Designing a minibinder for a CYTH domain-containing protein

The target is a CYTH domain-containing protein from Dolosicoccus paucivorans.

Target sequence: MLLKEGAHLIETEAKVLLTLQQFTQLKQYFNVEDESFLYQENTYYDTVNSTLKDLRSAFRLRNFKTTSEWTLKQSLNQYDALEINQSNNQPIQPAPSTIEPQWIHLEALQSFFKDHHIDLSTLHKTYQIETYRYWIATPYGDIALDKSQYANITDYEMELEMTNLKEGLIFFNQLLEQFNIPNEPAPKKIARVAQATKRSI

Starting binder sequence: MREAIDRIRNREDMPTLERKILRQVLRENGDDIAPVIAELEDLLAEVQGDPQQRAAVEALLEIFRAAERERR

A model of the two together, with the target as the first chain:
């Protein structure tokens, strides 16, 4: 399936917020060392009128040590999202305040913005999130354990990216039950950042 | 063996498309380097018409071939 879709991906995922205790228990269960987590810097962009937010979308630059990636993610339903990724061969640091149109050269991204009548020049940096992430393989997909830092808050999250929704959810729910984690929908990271920023002002 | 594969899964700087292809290949071939290389070589032939997928498969091949050399 991935090989037939090119630049457009459909991500099927479930996620839950964790307490520090639950995050620690999951690290121990999966035998994950703190030093194994990988750092990434996520910078989000939207118009002053929150046009992307209103489209259930987020646009971000993710910086790694030697590379970076532009990502457009749009929620299609509770579990599925459209994801369009453009990789770059070097980080773009510091993350820019505005976007030069020539930086976005992947046709799928250009088409998304054109189809929604969004001029790239109207996008501005909104929020930045630092995340430490570790990937764990399971028979049902990949778990990401995330520690994120923003607006003087640290939060923890577990995500399962799955290829089969039914089997993946059964596994995910069994894991939540094992660690006594409530199965409540988590707001997206960008929404949590926005709320935290309001409180700190 | 598994330690090497886990390091590949958690390789810093891996683009999303590479990670997705890696996930698929590892599910289908287990955590054994030689079968993964063979599958990636077959995939390379299939993705010749898609530059992004070709680049991702080529990058994974280089990673796994390097890992194979280190095991010897």

All structures and binding outcomes here are computed predictions, not laboratory measurements.

(1) Q: What does E12D+P15S+Q52E do to the starting binder? A: It is expected to enhance affinity and becomes the current lead. In the binder's loop, the shorter D12 keeps target L38 but leaves K65, and D13 loses hydrogen bonds to the target backbone. S15 and E52 only graze the target. These thinner contacts do not explain the gain.

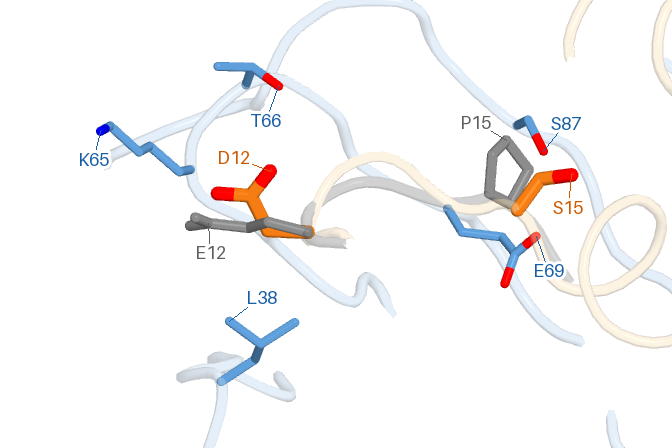
E12D and P15S near target L38, K65 and S87, with old side chains gray, new ones orange and target residues blue. Throughout, dashed lines are the polar contacts of just the one model drawn; the text follows the consensus of the predictions, so the two can differ.

(2) Q: How does D42E+A45P fare? A: Computed binding goes up, and both mutations are kept. Neither helix 3 position steadily touches the target before or after. Proline might alter the helix's shape, but the contacts offer no explanation.

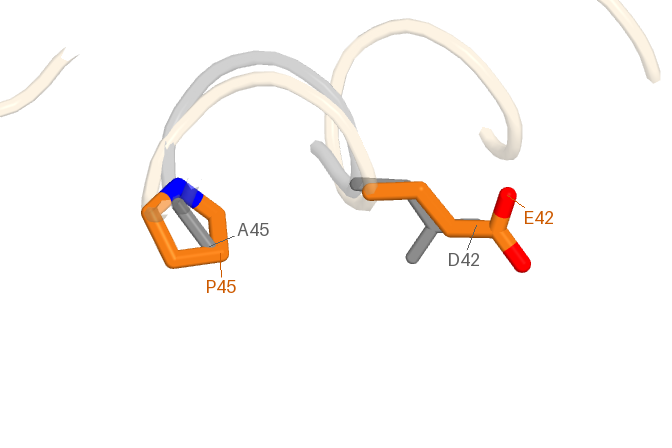
D42E and A45P, with no target residue close enough to draw.

(3) Q: What follows from D12N+R19Q+R23Y? A: This variant is a far poorer predicted binder, with no reliable bound structure. In the current lead, R19 and R23 on helix 2 form salt bridges with target D142 and E161. Neutral replacements probably leave that acidic patch without its charge partners.

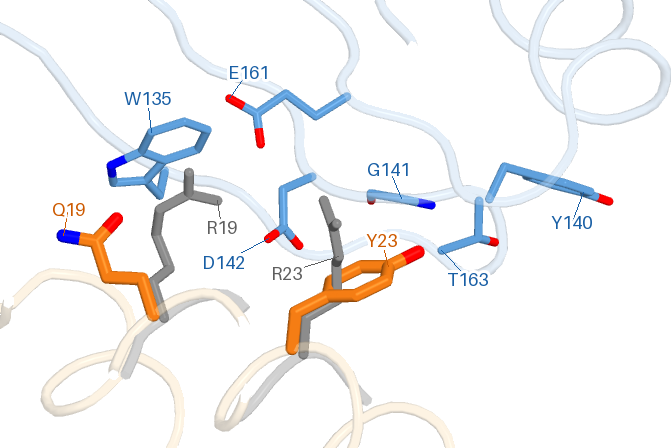
R23Y and R19Q laid onto the earlier pose, near target W135, D142 and E161.

(4) Q: What about L17M+R19F+R23Y+E39Q? A: Computed binding goes down sharply, and the binder's placement is uncertain. Binder L17 and E39 are marginal contacts, so suspicion falls on the lost arginines: aromatic rings supply bulk but cannot form salt bridges.

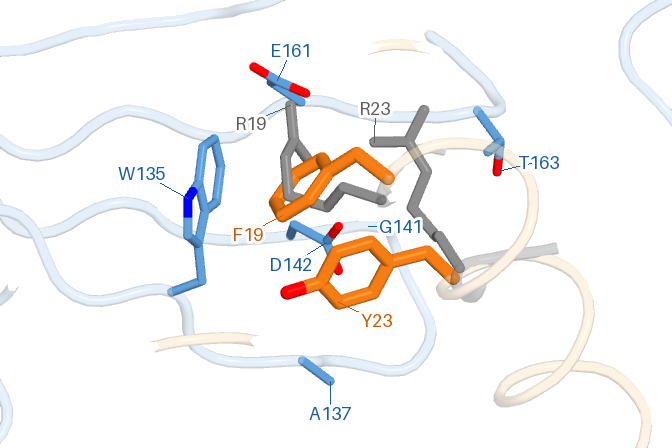
R23Y and R19F laid onto the earlier pose, beside target W135, D142 and E161.

(5) Q: How does R19S+R23F+E52L compare with the current lead? A: It is predicted to diminish binding greatly. Binder S19 loses target W135 and the acidic patch, and L52 makes no lasting contact. F23 lies against target G141, D142 and E161 through T163, but this packing apparently cannot replace charge pairing.

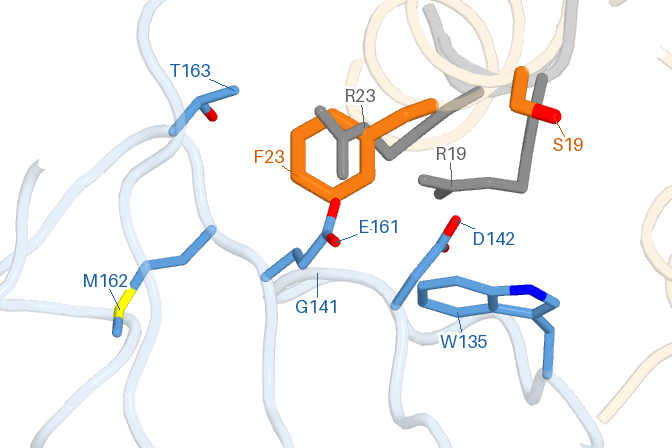
R23F and R19S with target W135, D142, E161 and T163.

(6) Q: What is the effect of R11E+K20M+E39I+Q53Y? A: It is expected to reduce affinity severely, and no dependable binding arrangement emerges. In the current lead, K20 pairs with target E11 and E161, while Q53 hydrogen-bonds to the backbone of target L3. Losing the lysine's charge is one plausible cause.

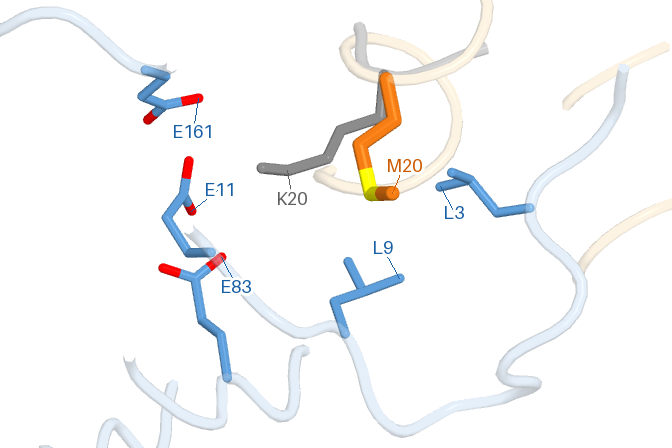
K20M laid onto the earlier pose, near target L9, E11 and E161.

(7) Q: What happens with E39W+E52F? A: Computed binding goes down. On helix 4, F52 rests against target L106, which the glutamate only brushes. However, W39 finds no stable partner, and binder Q24 and V47 lose target M1 and L2, respectively. Loosening at the target's N-terminus may outweigh the added hydrophobic contact.

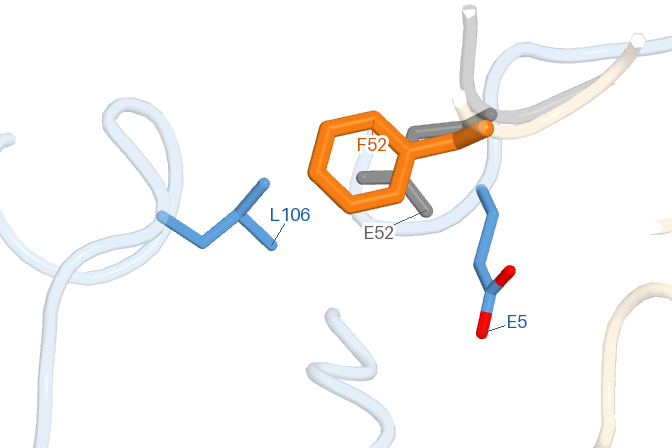
E52F beside target E5 and L106.

(8) Q: Where does R27A+V47A+E52M rank? A: It is a poorer predicted binder. A27 meets target T163 and M52 meets target L106, but the small A47 gives up the valine's contact with target L2. Binder R23 also switches a salt bridge from target D142 to E11. Either change could contribute.

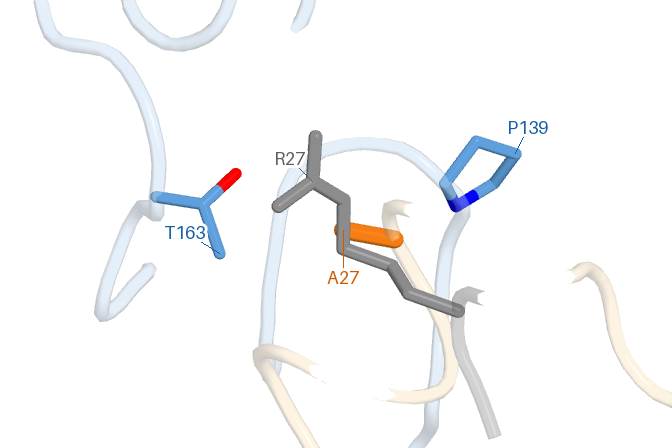
R27A near target P139 and T163.

(9) Q: What comes of N10T+L17S+I21R+R23K? A: A steep drop in affinity is expected, with no trustworthy model of the complex. The current lead's N10, on helix 1, sits against target Y134 and W135 and hydrogen-bonds to the latter's backbone. Threonine may not reach as far, and K23 keeps the charge but lacks arginine's broad hydrogen-bonding group. Neither effect is isolated.

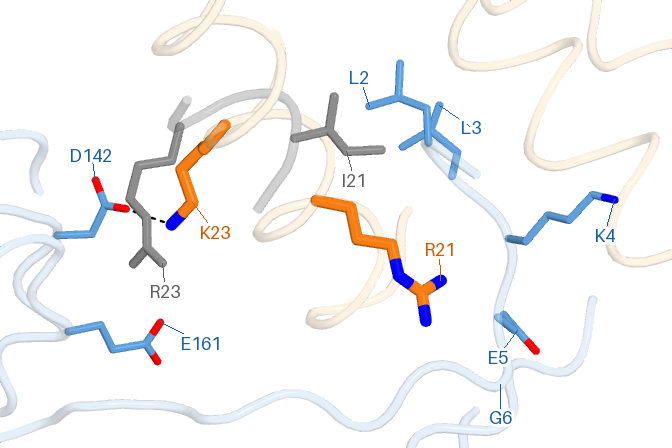
R23K and I21R with target L2, L3, D142 and E161.

(10) Q: How does K20A+R27H affect the binder? A: Computed binding goes far down. A20 still touches target L9 but loses the salt bridges to E11 and E161. H27 gains a hydrogen bond to the backbone of target P139 and contact with T163, so the missing lysine seems the likelier cause.

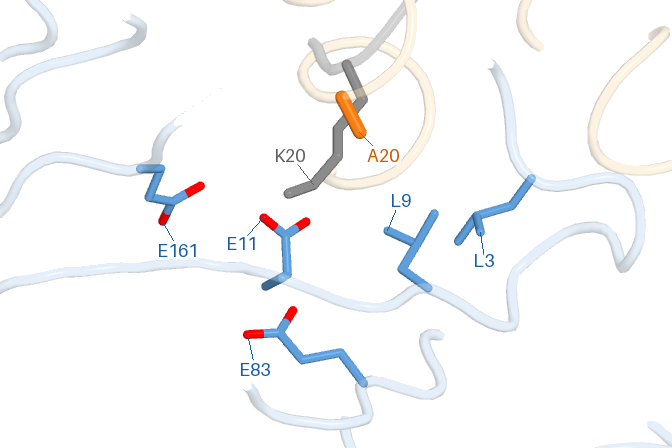
K20A near target L9, E11, E83 and E161.

(11) Q: And R19E+I21L+R23K+E28R? A: This combination is predicted to diminish binding heavily and cannot be placed reliably. Binder E19 would put a negative charge beside target D142 and E161, probably turning attraction into repulsion. The R23 replacement and the charge reversal at binder E28, a neighbor of target M1, may also matter.

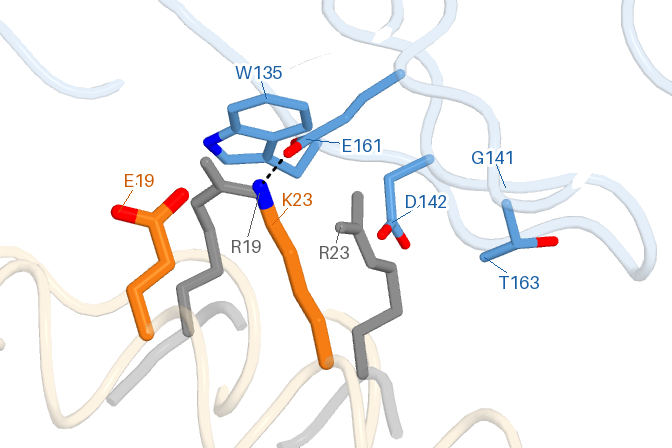
R23K and R19E with target W135, D142 and E161.

(12) Q: What does K20Y+V47Q change? A: The result is a much poorer predicted binder. Y20 lies against target L3 and L9 but forfeits the lysine's salt bridges, while polar Q47 loses target L2. As with alanine and methionine, the absence of positive charge at position 20 is a likely cost.

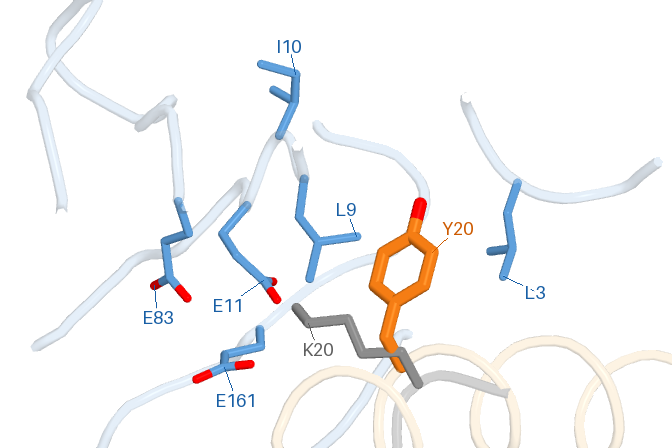
K20Y among target L3, L9, E11 and E161.

(13) Q: How does D6A+E18Q+P51E+A67L fare? A: It is predicted to boost binding and becomes the current lead. Binder position 6 skims target Y134 before and after, and the other positions have no persistent target contact. Changes in helix stability or overall charge might help, but the contacts do not show why.

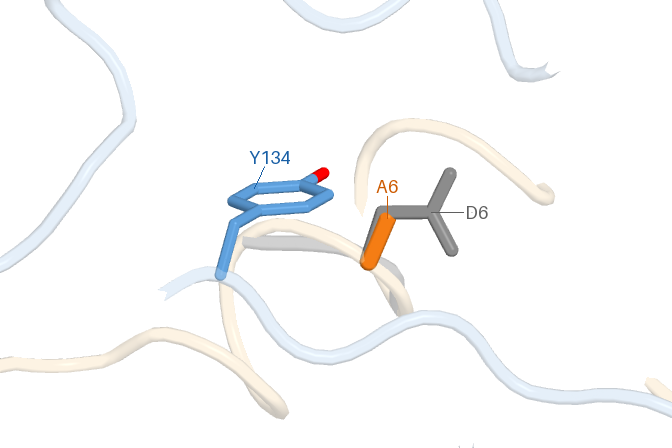
D6A beside target Y134.

(14) Q: What happens with L17T+Q24K+R27H+E39S? A: Computed binding goes up, and all four mutations carry forward. Binder position 24 moves from target M1 to L2, T17 brushes target N85, and H27 and S39 shed faint contacts. Elsewhere, binder E51 gains a hydrogen bond to target H105 and packing with L106, while binder K20 leaves target L9. No single mutation can be credited, but tolerance of H27 here further implicates K20A in variant 10.

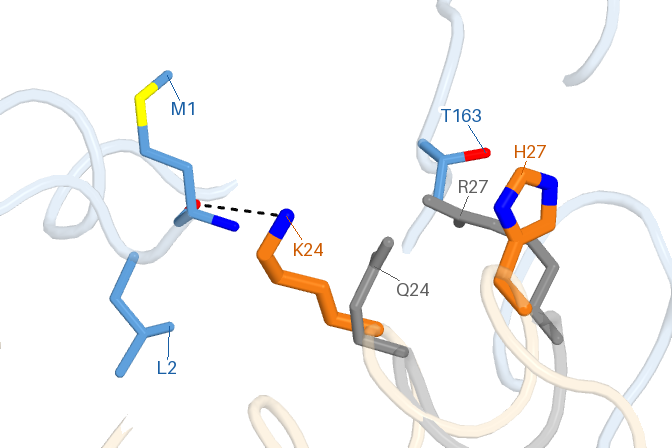
Q24K and R27H with target M1, L2 and T163.

(15) Q: What is the effect of N10M+T16K+K20N+Q53N? A: It is expected to reduce affinity. M10 loses the hydrogen bond to the backbone of target W135. N20 trades salt bridges with target E11 and E83 for a hydrogen bond to E83, and N53 retains target H8. K16 pairs with target E11, E83 and E161 but drops the threonine's side-chain hydrogen bond to E69, while binder R19 loses its salt bridges. The relocated charge seems to compensate only partly.

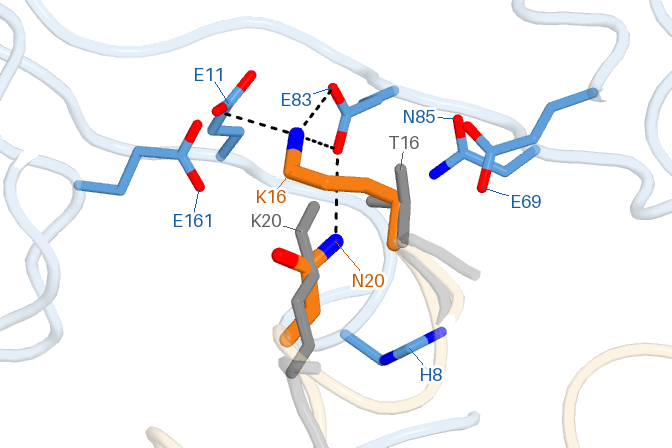
T16K and K20N near target E11, E69, E83 and E161.

(16) Q: What about L43I+E46I? A: Computed binding is essentially unchanged, and the current lead stays. Binder L43 rests on target L2 and E46 grazes target M1 and L2, whereas neither isoleucine holds a contact. These helix 3 contacts therefore appear to contribute little.

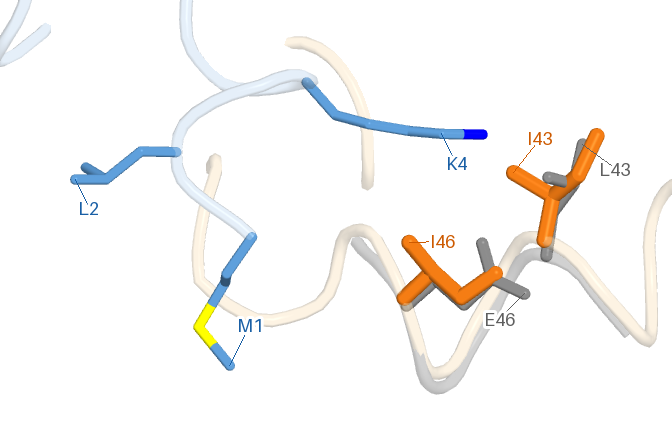
E46I and L43I near target M1, L2 and K4.

(17) Q: What follows from D12G+R19V+I21E+V47L? A: Predicted binding falls drastically, leaving the bound arrangement uncertain. Valine cannot reproduce binder R19's salt bridges, glycine removes the side chain touching target L38, and E21 would put a charge where isoleucine meets the hydrophobic target L2. Any of these could contribute.

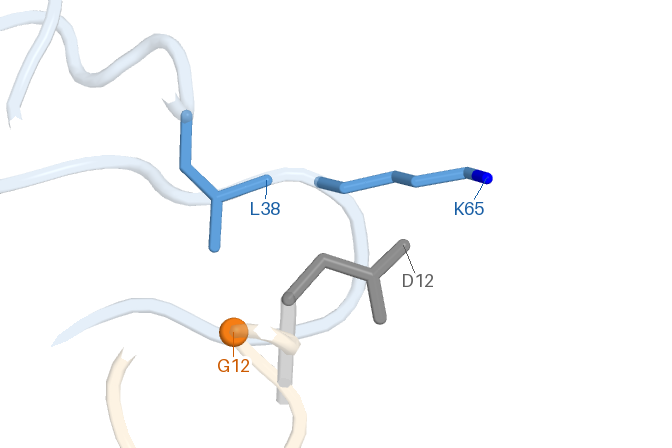
D12G beside target L38 and K65.

The best design is variant 14, which includes the mutations of variants 1, 2 and 13. It is a far better predicted binder than the start, with a confidently modelled interface.

Final sequence: MREAIARIRNRDDMSTTQRKILRKVLHENGDDIAPVIASLEELLPEVQGDEEQRAAVEALLEIFRALERERR

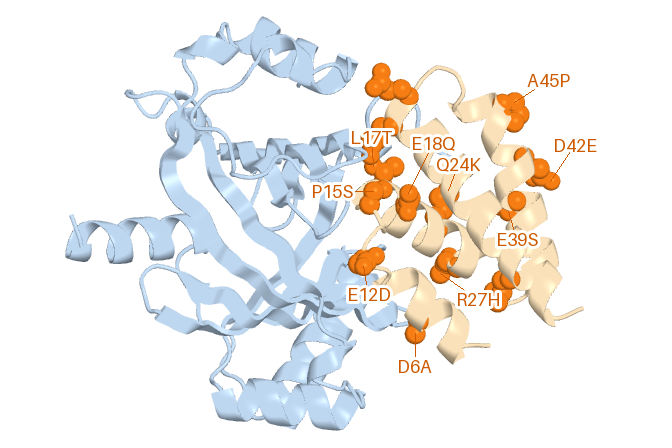
The final complex, with the target pale blue, the binder pale orange and side chains that differ from the start as orange spheres.

The predictions chiefly favor positive charge along binder helix 2: R19 and R23 facing target D142 and E161, and K20 facing target E11 and E83. Every variant replacing any of them is a poorer predicted binder, although each also carries other mutations.

Around this core, the favored design uses small polar side chains, with N10 bonding to the backbone of target W135 and T16 to target E69. Binder R9 lies against target W135 and A137, and binder I21, K24 and L43 offer nonpolar surface to target L2. On helix 4, the polar E51, E52 and Q53 hydrogen-bond to target H105, S87 and H8, respectively.

The predictions argue against neutral or acidic replacements in the basic core, even aromatic ones that add packing, and give no support to lysine in place of R23. Variants with a hydrophobic residue at binder position 52 also fare worse. The computed gains all come from changing the periphery while R19, K20 and R23 stay in place.